The binder covers a surface built mostly from beta strands on LptC, the periplasmic protein of the LPS export ABC transporter, here from Flavobacteriaceae. The site offers an exposed strand edge beside a mix of nonpolar and charged side chains.

The target sequence: MNIVTVIAVTMFFSCESNLKEVQKMNALNKTPVGVAENFVLKYTDSTKLTAVVSGPVYEDYSNQPFPYREFPKGVHVDFYDEDNQKSTVSANYGIIYLNTKLIDMQGNVILETYDGKRLNAPQLYWDQNNQWIFTEGDYVFTSPDLNMKGVGIDFNKEFTVVSSHENSGSAVVKDDAQTETE

The starting design, a 91-residue minibinder: GIILVELTFTYKGYQVYQSISDDDDEDDGTYKFTAYVFDKDGNLVLEYEDYFYIDEDDIDDDKEFEINLLILLRIVEYTSKIMQLIKEYEN

Here is the predicted structure of the unmutated complex.
Amino acid sequence: MNIVTVIAVTMFFSCESNLKEVQKMNALNKTPVGVAENFVLKYTDSTKLTAVVSGPVYEDYSNQPFPYREFPKGVHVDFYDEDNQKSTVSANYGIIYLNTKLIDMQGNVILETYDGKRLNAPQLYWDQNNQWIFTEGDYVFTSPDLNMKGVGIDFNKEFTVVSSHENSGSAVVKDDAQTETE
Amino acid sequence: GIILVELTFTYKGYQVYQSISDDDDEDDGTYKFTAYVFDKDGNLVLEYEDYFYIDEDDIDDDKEFEINLLILLRIVEYTSKIMQLIKEYEN
């Protein structure tokens, strides 16, 4: 027979066809959960604006086994301390690893504080858990009293230098500071 | 209530406003999500509200930080919901 056997076989083929569509969709699981353009995210404690994060594109990959969020076309962050004094960070690319809360900023990273400190680096880490900011790569740090450059620098969240690995420079220098490196 | 997080962005030419606020009348960890969606001509095309709860008794130390993280995760989940509603609106 029969019509019943043919119907049963047809049902199995339909099921397998649907399974292939599911497998195709799973192969596309690398798409982000959401993509936002021209985003502006404001964080407020109960009474005061504490941070503003903005950029052209934000992508959410919290659907990945190691979930992350990505700013593939740049990110700008304004920070406000308890006295409402503003500091800023910008980079051409950013990624936040959600499990470790590590922020990795890349590409022309510029950090400026309200009191005139400035850090330029190709890359900068922000470790939210340990509240410190660092790079193991090249940097240029300037302030009203100090010009430094080198490889590897660590700051606390108040942007006080905690350590400097390989550095050169001098306090209150002009063009001649670069000749004293080495 | 007091607005805790705001997120604005553009999606498929729509302007989206999202916010999470607390509920001033309750100390029970209830929060309100609100979203408004405007088309390219500035017309309001979608509104959405929802409420959610964070059990603050399950949070040990550093309570404010953990609550803020949970709120951030929530607004991201709502972002995907709003994008889905926009897709349905177009169809």

The binder's first strand pairs with the target's edge, with L4, E6, T8 and T10 making backbone hydrogen bonds to target T44, K42, V40 and E37. A binder helix lies against the neighboring surface. All structures and binding effects here come from computation, not from experiment. Each mutant is made from, and compared with, the best design so far, called the baseline.

The first mutant, L7N/F9L, changes two side chains on the pairing strand: L7 rests against target L41, and F9 against target A36 and F39. With these edits, affinity is predicted to fall sharply, and no reliable bound structure emerges. Asparagine brings a polar amide to a greasy contact and leucine is smaller than the ring it replaces, so either could be responsible.

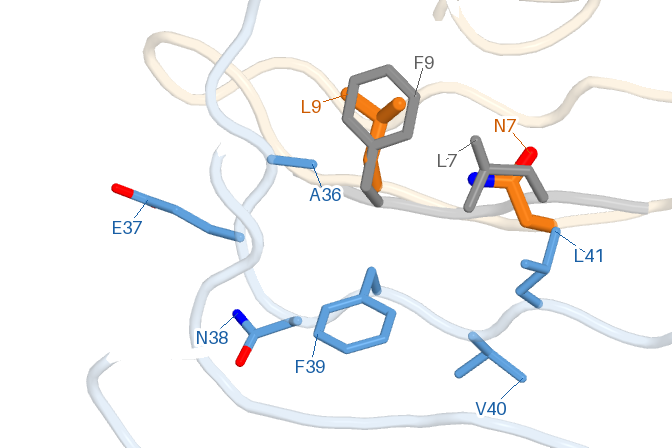
L7N/F9L is laid onto the baseline pose near target A36, F39 and L41, with old side chains in gray, new ones in orange and target residues in blue. Dashes in these pictures mark polar contacts in a single prediction; a bond that most other predictions lack is treated as absent in the text.

F9R changes only the ring that lies on target A36 and F39. The edit is expected to make the binder bind far worse, and its placement on the target becomes uncertain. This nonpolar patch probably cannot compensate for burying arginine's charge.

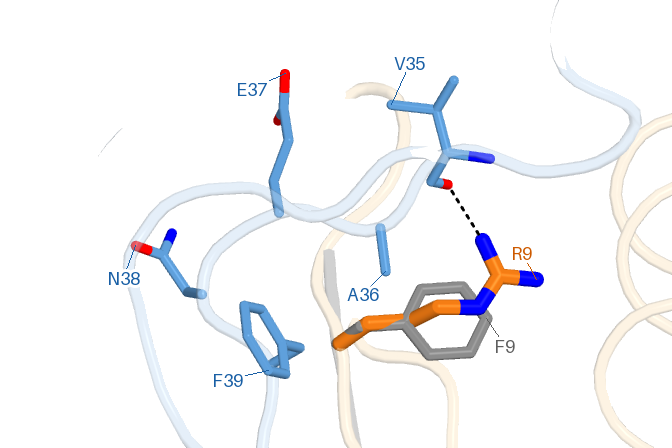
F9R is shown beside the target stretch from V35 to F39.

S80D/M83V moves to the helix, where S80 hydrogen bonds to the backbone of target V33 and M83 lies over target G34 and V35. This mutant is predicted to bind much more weakly than the baseline, with no dependable pose. Aspartate cannot donate a hydrogen bond as serine's hydroxyl can, and valine lacks methionine's reach and is less suited to a helix. Either change might account for the loss.

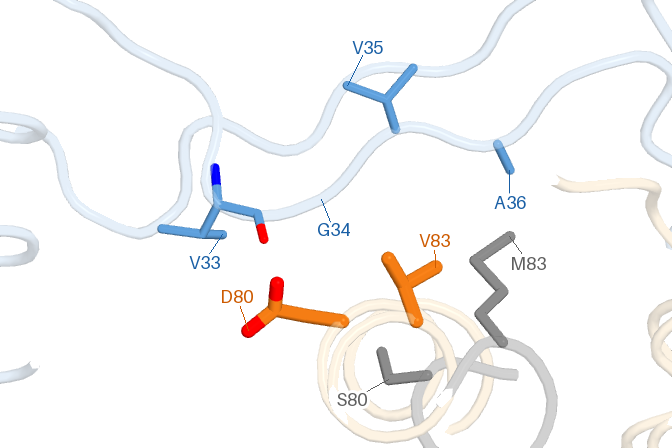
S80D/M83V is shown with target V33, G34, V35 and A36.

F9V/M83V puts valine in place of both the ring on target A36 and F39 and the methionine on target G34 and V35. In the model, the pair renders the binder far less sticky, again without a trustworthy pose. Shortening both side chains plausibly leaves this end of the interface underfilled, though their separate costs are unknown.

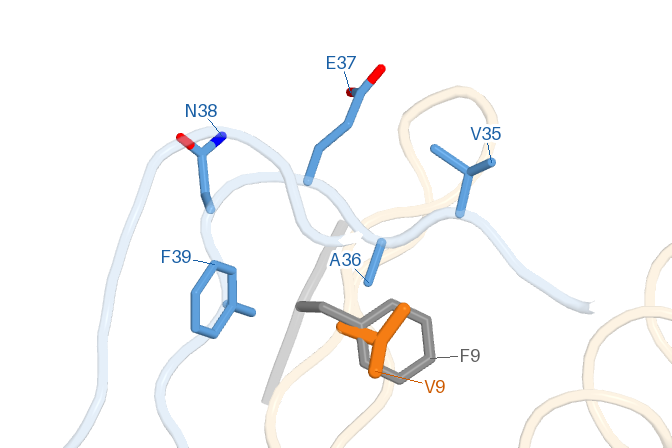
F9V is laid onto the baseline pose near target A36 and F39.

Y11F/E66G alters two residues with little direct involvement: Y11 on the strand only grazes target V35, and E66, in the loop before the helix, has no lasting target contact. With this pair, predicted affinity rises substantially, and the mutant becomes the baseline. F11 and G66 touch the target no more than their predecessors, but binder L7 now reaches target F39, and binder F65 meets target Q131. Glycine's flexibility may let the loop settle better, although losing the tyrosine hydroxyl or the glutamate charge could also contribute.

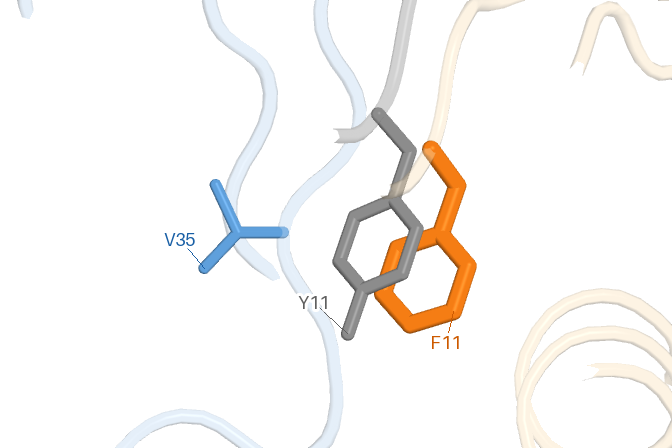
Y11F is shown next to target V35.

G66M gives a side chain back to that loop position, where glycine has no stable partner on the target. The edit makes the binder bind worse in the prediction, so glycine stays. Methionine finds no partner either, and binder F65 loses target Q131. This suggests that position 66 acts through the shape of the loop.

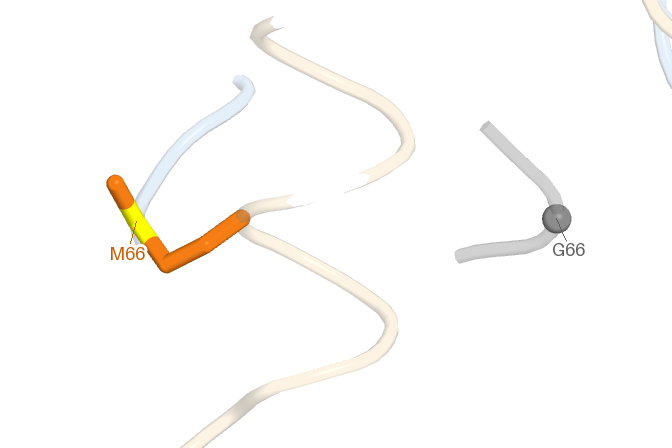
G66M is shown with the baseline binder laid onto the new pose and no target residue close enough to draw.

L69R replaces a helix leucine that sits against target K101 and Q128. Computed binding is much weaker than the baseline's. The arginine still touches K101 and hydrogen bonds to the backbone of target L98, but the whole binder shifts, bringing its V76 against target D60 and parting its F65 from target Q131. A long, positive side chain beside a lysine may force a poorer fit that the new bond cannot repay.

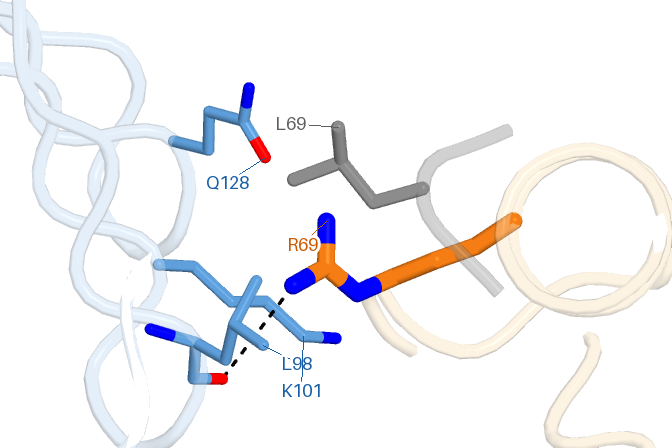
L69R is shown among target L98, K101 and Q128.

E6D/G66Y shortens a strand residue whose backbone pairs with target K42 and puts a ring on the loop glycine, which makes no consistent contact. Together they leave the modelled binder less sticky. D6 keeps the backbone bond, Y66 gains no hold on the target, and binder F65 again loses target Q131. The resemblance to G66M points toward the loop, but aspartate is also a poorer strand former than glutamate.

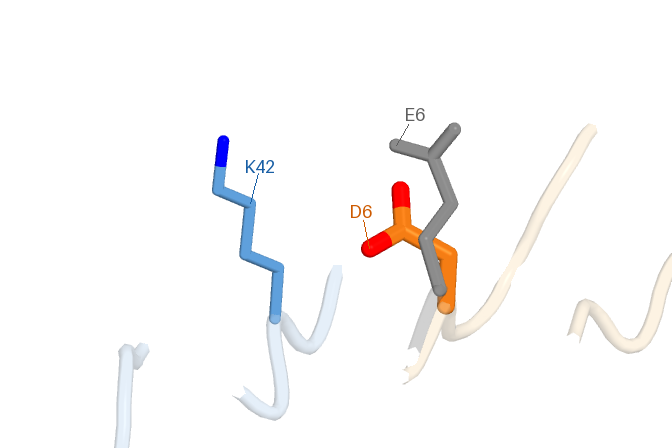
E6D is shown across from target K42.

L7R changes the strand leucine that now nestles against target F39 and L41. With arginine here, affinity is expected to drop steeply, and no convincing complex is obtained. As at position 9, the likely problem is a charge forced among hydrophobic side chains.

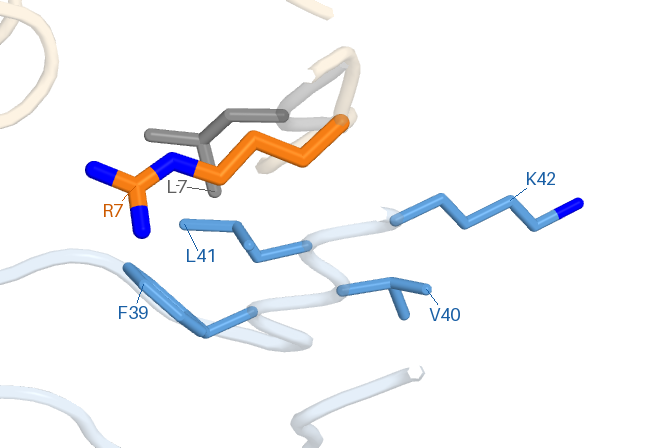
L7R is laid onto the baseline pose beside target F39, V40, L41 and K42.

F38Y adds a hydroxyl to a ring on the binder's third strand that has no regular contact with the target. The prediction is that the binder binds about as well as before, and the edit is not kept. Tyrosine also stays out of the interface, which probably explains the indifference.

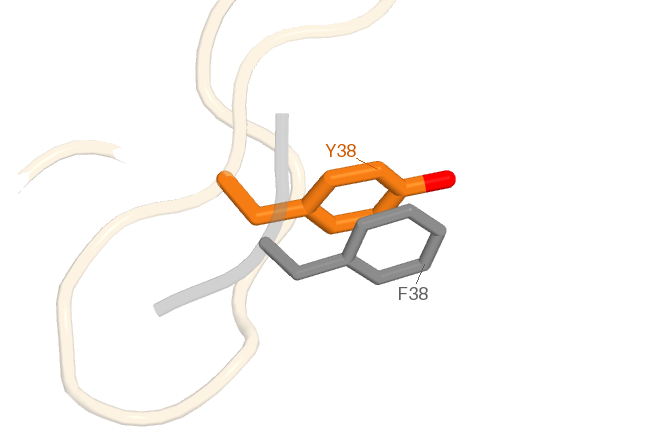
F38Y is shown with no target residue near enough to draw.

I2P sits just ahead of the pairing strand, where isoleucine brushes target T47. This mutant is predicted to bind more strongly than the baseline and takes its place. P2 makes a backbone hydrogen bond with target S46, binder I3 settles on target Y43, and binder E64 both touches and hydrogen bonds to target W126. In exchange, binder L7, F65 and N68 lose target F39, Q131 and Y43, respectively, so the Q131 contact is evidently dispensable. Proline's restricted backbone may hold the chain in a shape that extends the strand pairing.

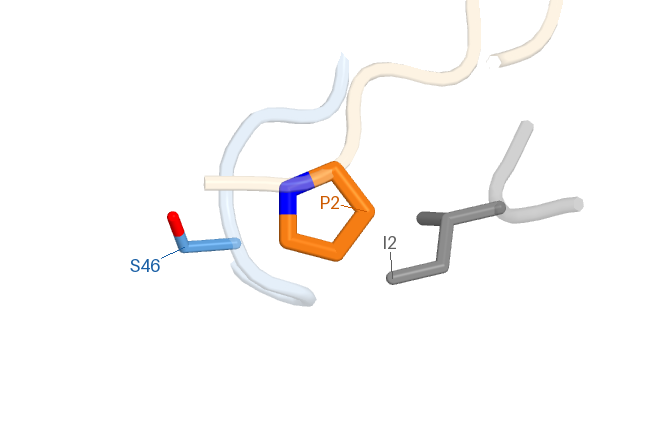
I2P is shown by target S46, with the previous binder laid onto the new pose.

V76G removes a helix side chain that leans on target Y58 and R69, at a position whose backbone also hydrogen bonds to R69. The edit renders the binder much less sticky in the calculation. Glycine only skims target D60 and R69, and the pose moves. Binder T10 gains target E37, but P2 loses its bond to target S46, I3 leaves target Y43, and K63 loses a salt bridge to target D45. A cavity or a floppier helix could plausibly unseat even these distant contacts.

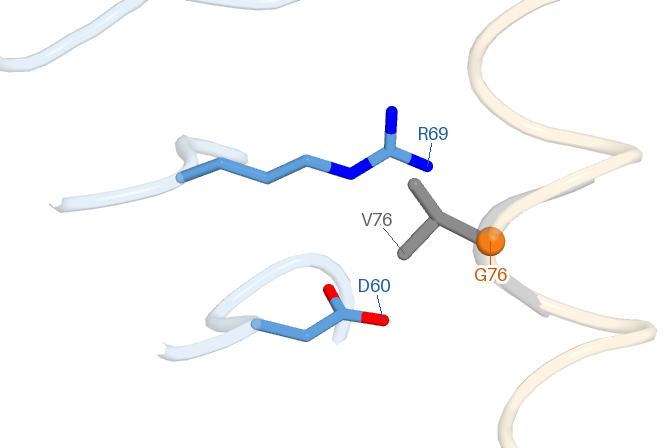
V76G is shown near target D60 and R69, with the baseline binder laid onto the new pose.

L7P/F11Y returns to the strand, where L7 contacts target L41 and F11 now lies on target G34. With both edits, predicted affinity decreases greatly, and the binder has no well-defined position. Proline is the likelier cause, since it lacks a backbone NH and tends to distort the middle of a strand. The restored tyrosine is not tested alone, however, and may share the blame.

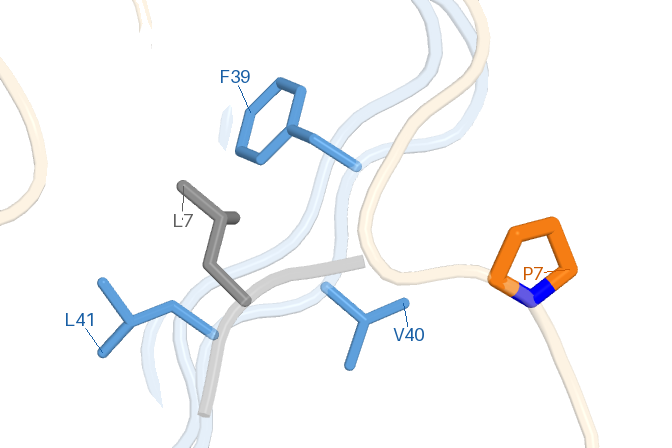
L7P is laid onto the baseline pose beside target F39, V40 and L41.

Q84Y replaces a helix glutamine that only just reaches target V33. The edit is expected to leave binding about the same, so the baseline stands. Tyrosine makes no persistent contact, as might be expected at the rim of the site. Binder E64 and L73 stop packing against target W126 and K101, and binder S80 loses a hydrogen bond to target R69. The contacts do not explain why those losses cost so little.

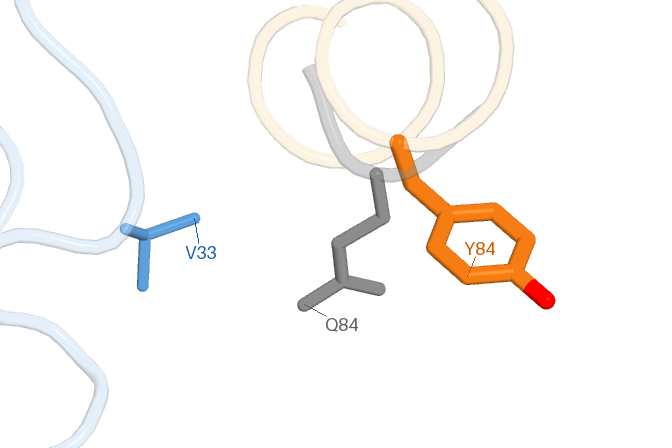
Q84Y is shown with target V33.

E64L changes the loop glutamate that hydrogen bonds to target W126 and lies against both W126 and K157. This mutant binds more strongly than the baseline in the model and is carried forward. Leucine gives up the hydrogen bond but keeps both neighbors and adds target I133. Binder F65 gains target V89 and M105, and I3 gains target D45, while L72 loses target L41. A nonpolar side chain probably lets the loop sit more snugly on this largely hydrophobic patch.

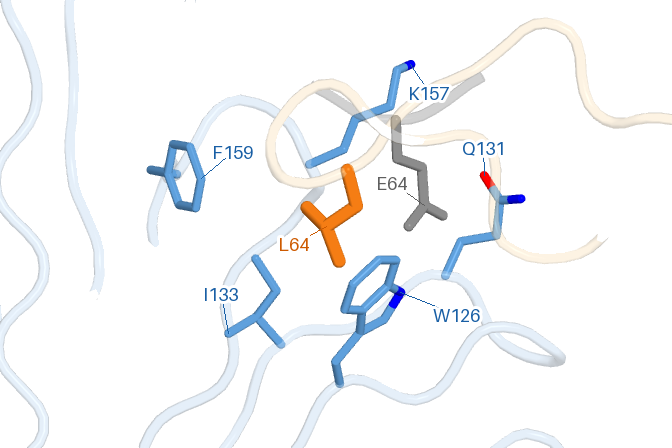
E64L is shown among target W126, Q131, I133, K157 and F159.

The best design overall carries I2P/Y11F/E64L/E66G and is predicted to bind far better than the start, with a confidently modelled interface.

Its sequence: GPILVELTFTFKGYQVYQSISDDDDEDDGTYKFTAYVFDKDGNLVLEYEDYFYIDEDDIDDDKLFGINLLILLRIVEYTSKIMQLIKEYEN

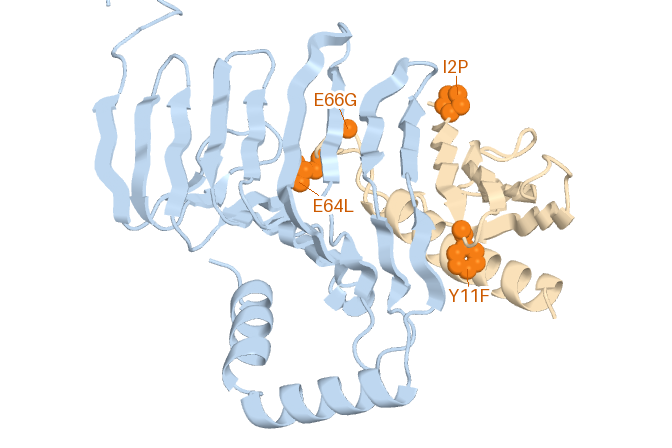
The final complex has the target in pale blue, the binder in pale orange and the side chains that differ from the start as orange spheres.

For this target, the predictions favor a binder strand that pairs along the edge from target E37 to S46, with proline just ahead of it at position 2. Its side chains facing target A36, F39 and L41 do best when hydrophobic, with leucine at 7 and phenylalanine at 9. In the binder's loop, they favor leucine at 64, which joins F65 around target W126 and I133, and glycine at 66. On the helix, they favor leucine at 69 against target K101 and valine at 76 against target R69. Binder F11, S80 and M83 are worth keeping too, although the evidence for them comes only from paired edits.

The predictions argue against arginine at binder positions 7, 9 or 69, a bulky residue at 66 and glycine at 76. Less directly, they also disfavor proline within the pairing strand and smaller side chains at 9 and 83. Tyrosine at 38 or 84, away from the main contacts, offers no predicted gain.